# Designing a minibinder against a cupin domain-containing protein

The target is a cupin domain-containing protein from the Terrabacteria group.

Target sequence: MEIEREGQPATLGTGHAAVRFSNPTTGGDVMPTIRAEFHRLRAGAVSEPRREVGSSVWQVFAGSGSVSISGIKHLLDRGDLFVVPSWAEYQLTSGDGLDLFRFSDAPIFEALGLYRIEVGR

Starting binder sequence: HHNFFEEQFRKMMPIAIKLMLESQISYMRYALEKDEEGEDIKFTEEDLQEMIDLYNEFMKLIDENPNPSFEELEEILRKYKDIIMKMI

Co-folded model of the target and the binder:
């Protein structure tokens, strides 16, 4: 399988950007059932709080910061893994910069007409 | 020329699938336990067992083949989707 960096950057809040990886054969997500993204938060950035249908697995690729999941703060360093459960509110905070991989089962719920996202309050 | 992000994706796919299955199983166990308190959930003990069986199938796959093909990983994910579909 070949994976390309998709040229669909989205600003997800001040200092927070994300890029979705795509499957070049289909033009869609890397798999019909899994979305892969790379996220970057600039030093000092705080993402907008979010909650989404479906779960996601994140890995800190570089840098440091924290994630709040359902109101509980977890410190983050390079290599750390964490899971955001379906519909749990989460918010990322960057220290001196924070880069993360994200894997999500959102494509399953989108295909079933069940996907929902809420941003902010 | 070497694509660093493609290598990271390939390394993370089995780990992500494992954690997603574990998270789903943990939720389903909790929800079925709370059903004793009169909550009406849309899935059964049989649905939970199917998810556990899928998890065990996946763990056997990566034990026997530590570098599974994308086709092998997609088969696991398709079964995961099928279980979710039956629960709605």
């Amino acid at each position: 399988m070949e994976i390309e960096r998709e040229g669909q950057p989205a600003t997800l809040g001040t200092g927070h950007a994300a890029v979705r990886f795509s499957n070049p054969t289909t033009g869609g997500d890397v798999m019909p059932t899994i979305r892969a993204e790379f996220h970057r938060l600039r030093a000092g950035a705080v993402s907008e709080p979010r909650r989404e249908v479906g779960s996601s697995v994140w890995q800190v690729f570089a840098g440091s910061g924290s994630v709040s999941i359902s109101g509980i703060k977890h410190l983050l360093d390079r290599g750390d893994l964490f899971v955001v459960p379906s519909w749990a509110e989460y918010q990322l905070t960057s220290g001196d910069g924070l880069d993360l991989f994200r894997f999500s089962d959102a494509p399953i719920f989108e295909a079933l007409g069940l996907y929902r996202i809420e941003v902010g309050r | 020329h070497h694509n660093f992000f493609e290598e990271q994706f390939r390394k993370m796919m089995p780990i992500a699938i494992k954690l997603m299955l574990e998270s789903q199983i943990s939720y389903m166990r909790y929800a079925l336990e709370k059903d004793e308190e009169g909550e009406d959930i849309k899935f059964t003990e049989e649905d939970l067992q199917e998810m556990i069986d899928l998890y065990n199938e996946f763990m056997k796959l990566i034990d026997e083949n530590p570098n599974p093909s994308f086709e092998e990983l997609e088969e696991i994910l398709r079964k995961y989707k099928d279980i979710i579909m039956k629960m709605i």

All structures and outcomes here reflect a model's prediction of the interface; none comes from an experiment.

1. Glu64→Lys/Met85→Lys/Ile88→Gln is predicted to strengthen binding greatly. Binder position 64, in helix 2, makes no steady target contact before or after. At the C-terminal end, Lys85 lies against target Leu112 as methionine did, while Gln88 keeps isoleucine's contact with Leu114 but gives up Leu112, which binder Lys81 now reaches. Polar-tipped side chains may suit this edge by covering leucines while staying hydrated, though no single mutation can be credited. All three enter the current lead.

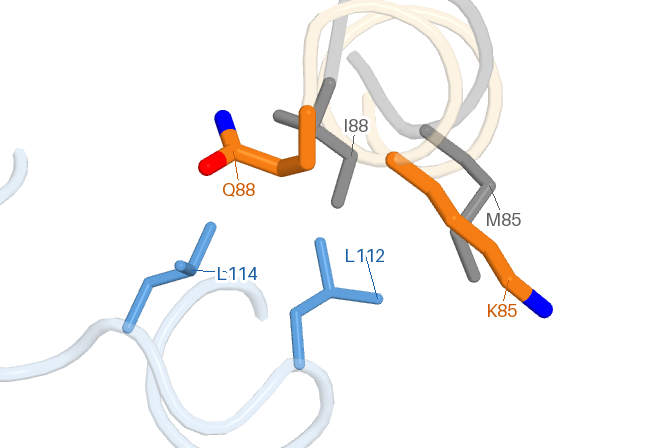
Ile88→Gln and Met85→Lys beside target Leu112 and Leu114, with old side chains in gray, new ones in orange and target residues in blue. The close-ups each come from a single predicted structure, whose polar contacts are dashed; the discussion ignores those that don't recur across predictions.

2. Met20→Ile is predicted to improve binding. In helix 1, methionine touched target Ile34, Val57, Phe103 and Ser104, whereas isoleucine rests against Asp105. Binder Ser23 gains a hydrogen bond to target Ser55, and binder Glu74 loses one to Thr33. The stiffer, branched side chain may seat this part of the helix better despite its narrower reach. Ile20 is carried forward.

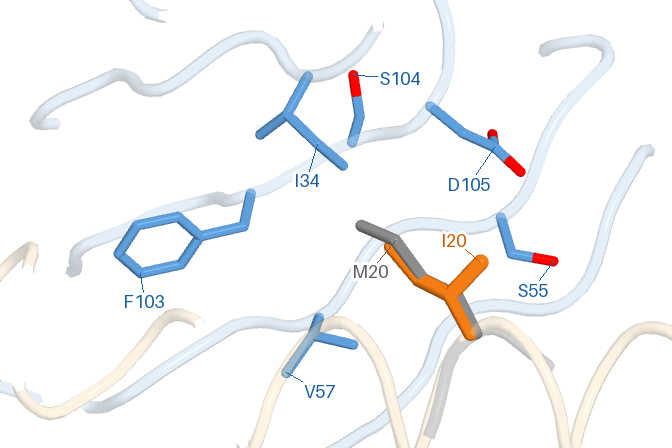
Met20→Ile with target Ile34, Ser55, Val57, Phe103, Ser104 and Asp105.

3. Lys81→Arg is predicted to be harmless but brings no gain. This helix 3 residue still meets target Ile108, though no longer Leu112. Both side chains offer a hydrocarbon stem and a positive tip, which probably makes them near equivalents here. The current lead keeps lysine.

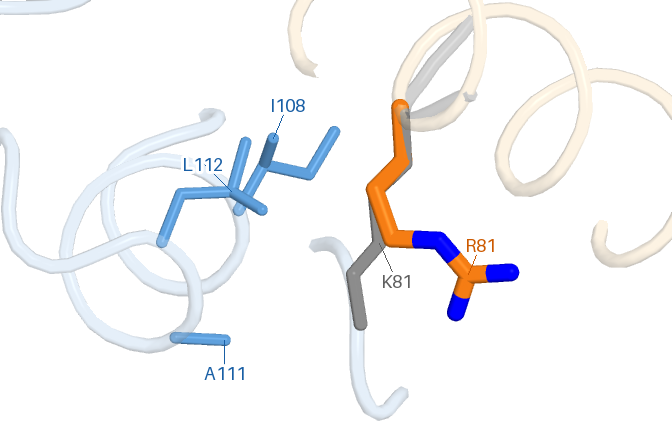
Lys81→Arg near target Ile108, Ala111 and Leu112.

4. Ile20→Thr is predicted to be very damaging. Threonine still touches target Asp105, but the hydrogen bonds from binder Ser23 to Ser55 and from binder Gln8 to Gln59 disappear. It shares isoleucine's branching while being smaller and more polar, so branching alone seems insufficient. Ile20 stays.

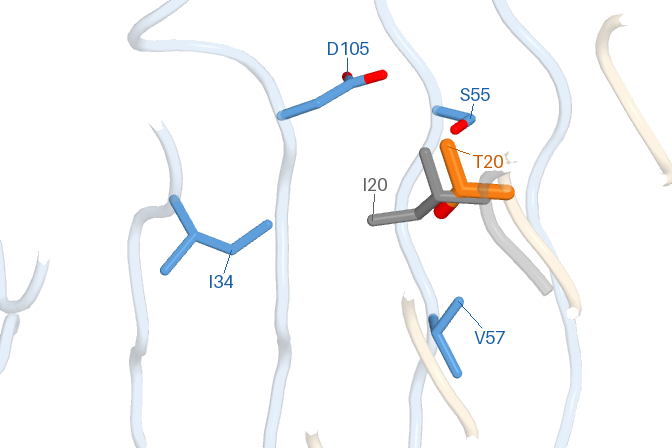
Ile20→Thr among target Ile34, Ser55, Val57 and Asp105.

5. Phe9→Met is computed to be favorable. This helix 1 position keeps target Ala36 and Phe103 and trades Ile3 and Val30 for Phe21 and Phe101. Binder Phe5 also reaches target Phe61, and binder Phe70 and Leu73 meet Met31, although Gln8 loses its hydrogen bond to Gln59. A flexible methionine plausibly fits among the target's aromatic rings more easily than another rigid ring does. Met9 joins the current lead.

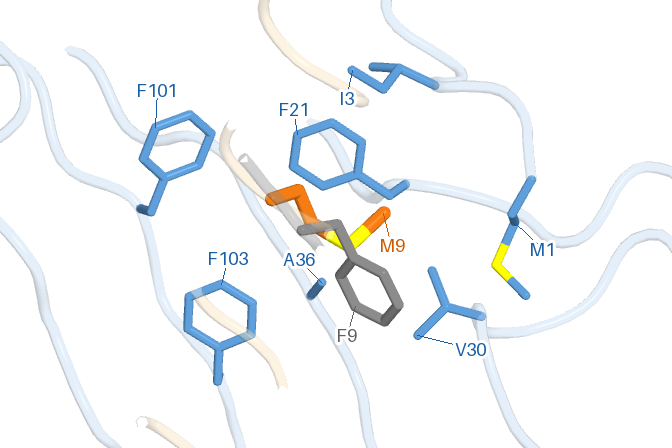
Phe9→Met with target Ile3, Phe21, Val30, Ala36, Phe101 and Phe103.

6. With Asn3→Ser, predicted binding is essentially unchanged. Neither side chain steadily touches the target from the binder's N-terminal loop, so exchanging one small polar residue for another probably has little to act on. The mutation is not kept.

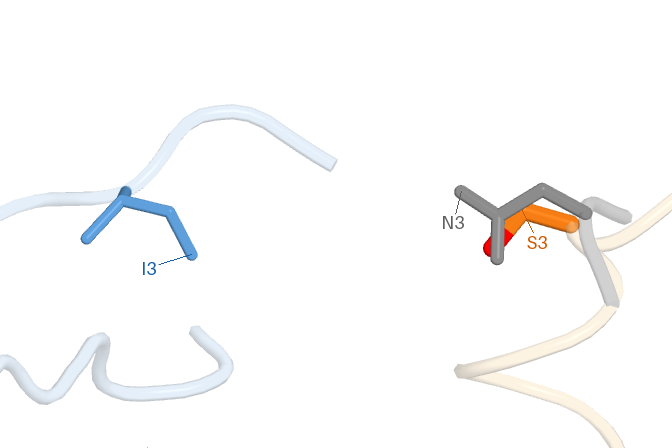
Asn3→Ser shown with target Ile3.

7. Arg10→Tyr is predicted to be tolerated, without benefit. Arginine only grazes target Met1 from helix 1, and tyrosine finds no lasting partner. An aromatic ring seems to add little where it has no surface to cover. Arg10 remains.

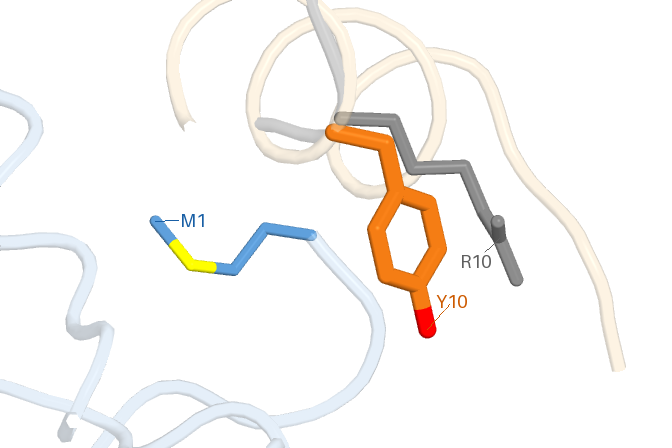
Arg10→Tyr shown with target Met1.

8. Phe5→Lys/Leu19→Tyr/Tyr80→Pro is predicted to impair binding severely. Lys5 retains target Phe38 and Phe61, loses Phe21 and Phe101, and brings a positive charge close to Arg40. Tyr19 keeps Val83 but exchanges Val57 for Leu81. Pro80 abandons Ile108 and Asp105, including tyrosine's hydrogen bond to the latter, and may distort helix 3. Binder Gln24 picks up a hydrogen bond to Asp105, apparently without making up the loss. Any of the three mutations could contribute, and none is kept.

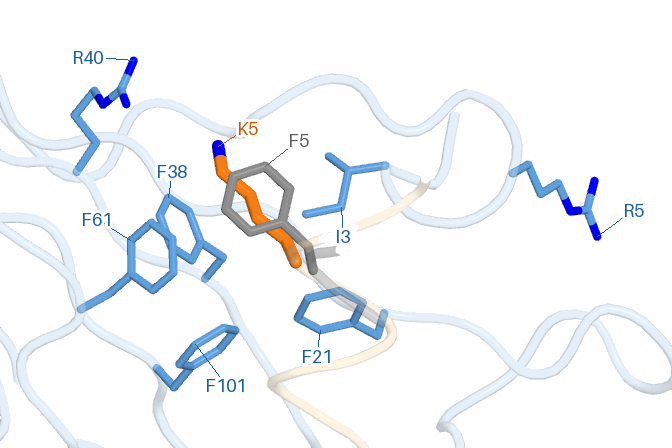
Phe5→Lys with target Phe21, Phe38, Arg40, Phe61 and Phe101.

9. Ala16→Lys/Glu74→His/Ile84→Asn is computed to be highly unfavorable. The variant cannot be placed reliably on the target, so only the old contacts offer clues. Ala16 sits against target Val57 and Phe103, Ile84 covers Phe109 and Leu112, and Glu74 merely brushes Met31 and Pro32. Putting charged or polar groups on the two hydrophobic patches is a likely cause, though the effects cannot be separated here. The current lead stands.

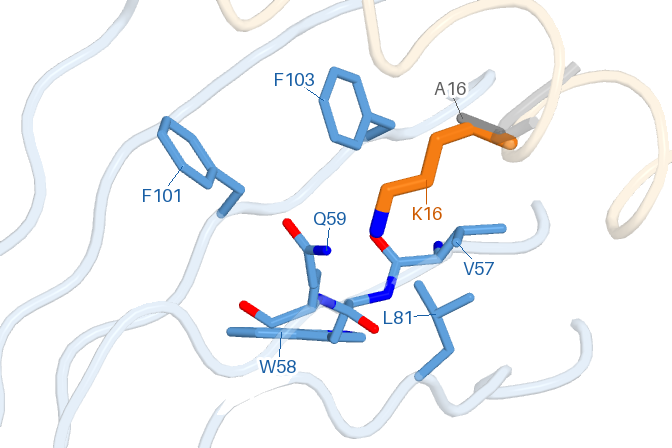
Ala16→Lys, with the variant laid onto the current lead's pose, near target Val57, Gln59, Leu81 and Phe103.

10. Glu6→Phe/Glu7→Met/Ile20→Thr is predicted to weaken binding sharply. In helix 1, Phe6 touches target Ile3 just as glutamate did, and position 7 remains without a steady partner. Thr20 stays against Asp105, but binder Ser23 again loses its hydrogen bond to Ser55. Threonine alone gave a large predicted loss in step 4 and may be enough to explain this one; the two added hydrophobic residues do not rescue it. The variant is dropped.

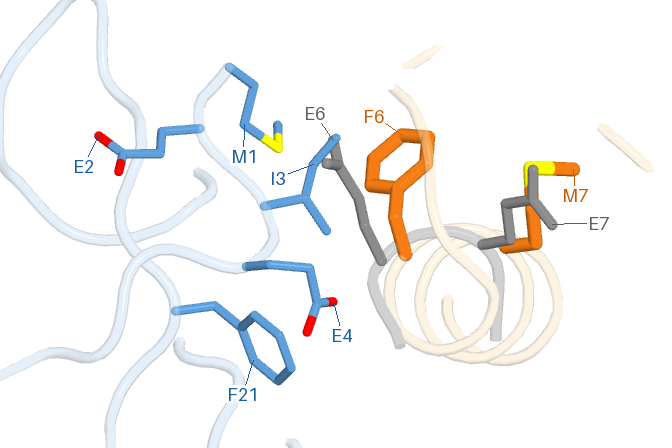
Glu6→Phe and Glu7→Met beside target Met1, Glu2, Ile3, Glu4 and Phe21.

11. Leu77→His is predicted to be very harmful. From helix 3, leucine lies across target Thr33 and Ile34. Histidine forms a hydrogen bond with Thr33 but loses Ile34, while binder Gln8 regains its bond to Gln59. The likely lesson is that added hydrogen bonds need not repay the loss of nonpolar cover on a residue such as Ile34. Leu77 is retained.

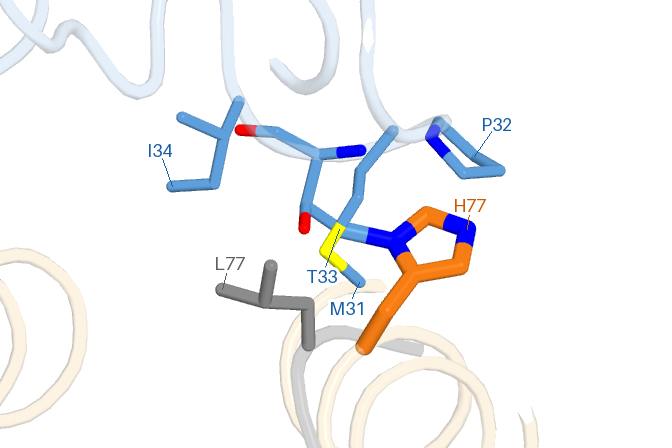
Leu77→His against the target loop of Met31, Pro32, Thr33 and Ile34.

12. For Asn3→Phe/Met13→Tyr/Tyr80→Trp, the prediction is a large loss of binding. Position 3 still has no steady contact. Tyr13, in helix 1, adds target Val30, Met31 and Ala36 to methionine's partners, Ile34 and Phe103. Trp80 stays against Asp105 and Ile108 but loses the hydrogen bond to Asp105. Crowding at position 13 or the missing bond could be responsible, and broader contact clearly does not guarantee a better prediction. None of these mutations is adopted.

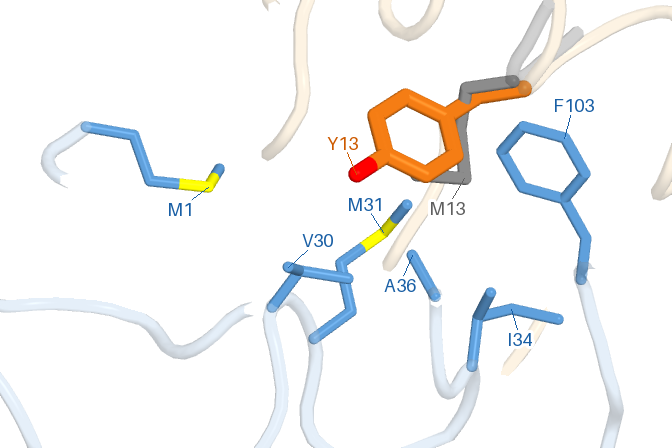
Met13→Tyr among target Val30, Met31, Ile34, Ala36 and Phe103.

13. Ala16→Glu is predicted to be severely damaging. As in step 9, no reliable bound arrangement emerges, and this time a single mutation accounts for it. Alanine's methyl group faces target Val57 and Phe103, where a longer, charged side chain would probably lack both room and water. The same reasoning fits the earlier lysine, although size and charge are not tested separately. Ala16 stays.

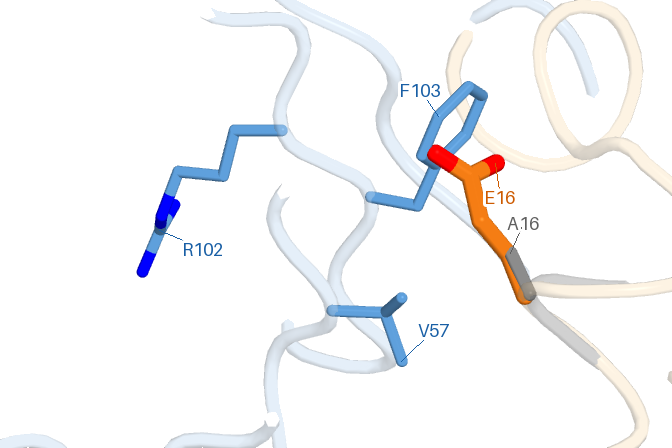
Ala16→Glu, with the variant laid onto the current lead's pose, near target Val57, Arg102 and Phe103.

14. Phe5→Leu/Glu6→Asn/Leu77→Pro is predicted to be tolerated, with no net gain. Leu5 preserves the contacts with target Phe21, Phe38, Phe61 and Phe101 and adds Ile3. Asn6 leaves Ile3 for Met1 and Phe21, forming a hydrogen bond to the Met1 backbone. Pro77, unlike the earlier histidine, keeps both Thr33 and Ile34. Preserved nonpolar contact may explain the result, though proline usually strains a helix and gains could be masking losses. The current lead is unchanged.

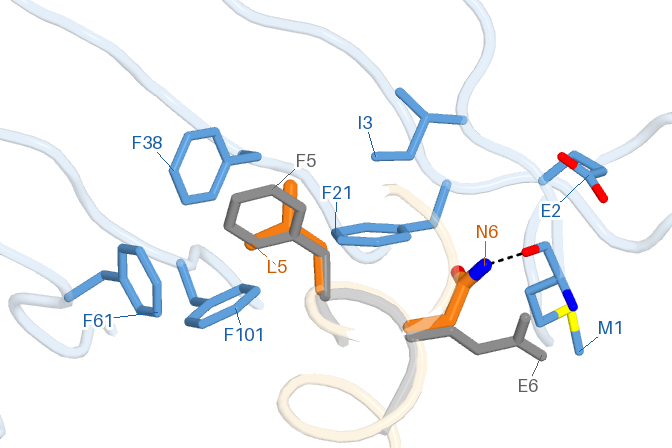
Phe5→Leu and Glu6→Asn with target Met1, Ile3, Phe21, Phe38, Phe61 and Phe101.

15. Ile20→Val is predicted to impair binding greatly. Valine touches target Asp105 as isoleucine does, so the contacts do not explain the drop. Because valine is nonpolar, polarity is unlikely to be the whole problem with threonine either. Both are shorter than isoleucine and methionine, suggesting that this site needs a certain length. Ile20 is kept.

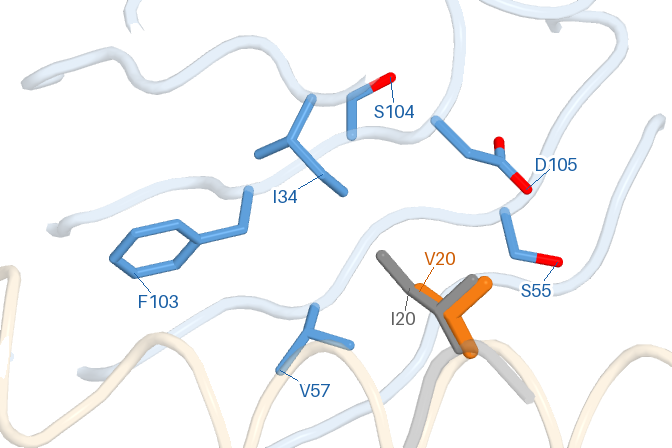
Ile20→Val with target Ile34, Ser55, Val57, Phe103, Ser104 and Asp105.

16. Glu6→Asp/Met13→Val/Phe70→Asn is computed to be strongly unfavorable. Asp6 loses target Ile3, and Val13 holds Phe103 but no longer reaches Ile34. In helix 3, Asn70 only skims Met31, where phenylalanine covered both Met1 and Met31. Each mutation shortens a side chain, and together they probably leave hydrophobic target surface exposed, though their shares are unknown. The variant is set aside.

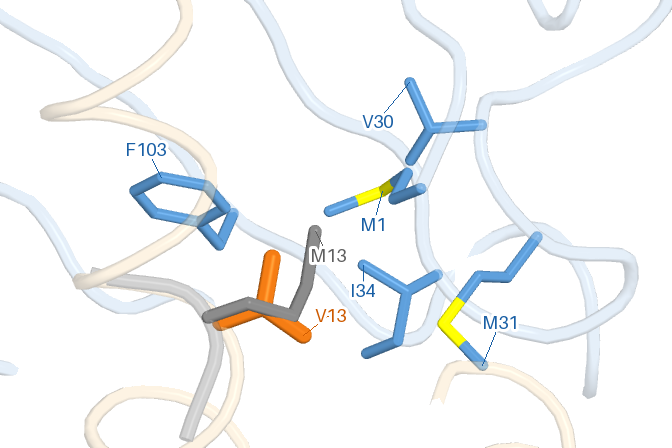
Met13→Val near target Val30, Met31, Ile34 and Phe103.

17. Met12→Tyr is predicted to weaken binding, though less than the preceding variant. Tyrosine meets the same target residues from helix 1, Gln59 and Phe103, while the contact with target Met31 passes from binder Leu73 to Met13. A rigid ring may fit less comfortably than methionine and nudge the helices, but the contacts give no clear cause. Met12 remains.

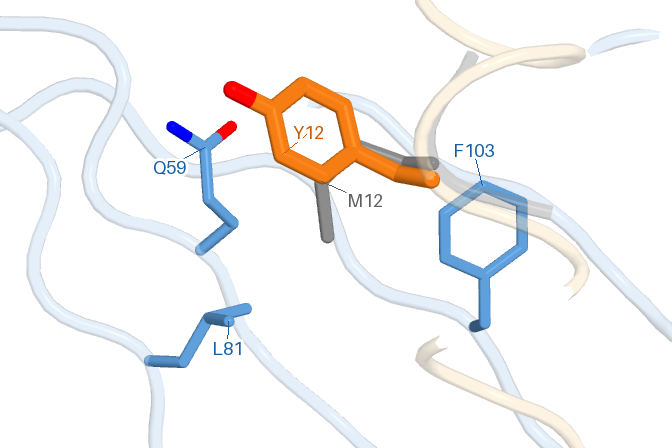
Met12→Tyr beside target Gln59, Leu81 and Phe103.

18. Asn3→Ser/Phe5→Met/Leu73→Met is predicted to be harmless, leaving binding about level. Ser3 again has no steady contact, Met5 keeps target Phe21, Phe38, Phe61 and Phe101, and Met73 touches Met31 as leucine did. Together with step 14, this suggests that position 5 needs hydrophobic bulk but not necessarily a ring. The current lead is not replaced.

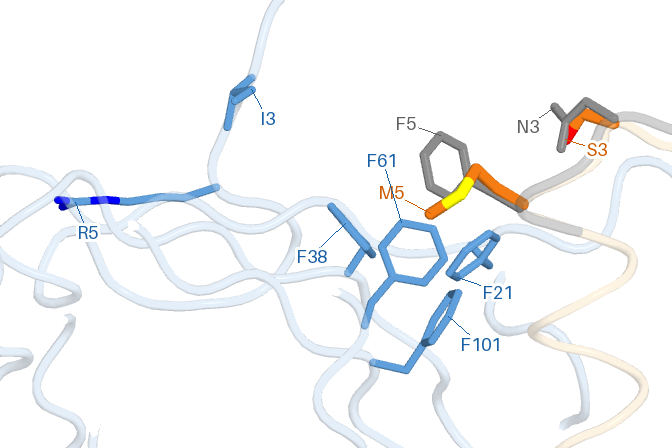
Phe5→Met and Asn3→Ser with target Ile3, Phe21, Phe38, Phe61 and Phe101.

The best design overall is the one from step 5, carrying Phe9→Met/Met20→Ile/Glu64→Lys/Met85→Lys/Ile88→Gln. It is predicted to bind far better than the starting binder, and its interface is modelled with confidence.

Final binder sequence: HHNFFEEQMRKMMPIAIKLILESQISYMRYALEKDEEGEDIKFTEEDLQEMIDLYNEFMKLIDKNPNPSFEELEEILRKYKDIIKKMQ

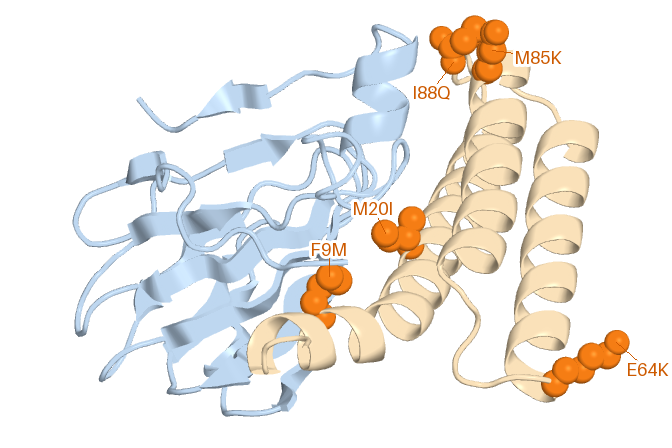
The whole final complex, with the target in pale blue, the binder in pale orange and the side chains that differ from the start as orange spheres.

For this target, the predictions favor a largely hydrophobic face formed by binder helices 1 and 3. On helix 1, position 5 suits phenylalanine against the target's aromatic cluster of Phe21, Phe38, Phe61 and Phe101, with leucine and methionine tolerated in combination with other mutations. Around target Phe103, methionine is preferred to phenylalanine at binder position 9 and to tyrosine at 12. Met13 appears in all the best designs, though it was never changed alone. Position 16 favors a small, uncharged alanine against target Val57 and Phe103. Position 20 favors isoleucine, with nearby Ser23 hydrogen-bonding to target Ser55.

On helix 3, the predictions support nonpolar cover from Phe70, Leu73 and Leu77 over target Met31, Thr33 and Ile34, and from Ile84 over Phe109 and Leu112. Tyr80 supplies a hydrogen bond to target Asp105, and both variants replacing it fare much worse, although each carries other mutations. The edge accepts long, polar-tipped residues: lysine or arginine at 81, lysine at 85 and glutamine at 88. The substitutions tried alone at binder positions 3 and 10 make little difference.

The predictions argue against a long, charged side chain at 16, valine or threonine at 20, histidine at 77 and, less certainly, a positive charge at 5 near target Arg40. Overall, they favor side chains matched in size and shape to the target's hydrophobic surface over extra bulk or added hydrogen bonds.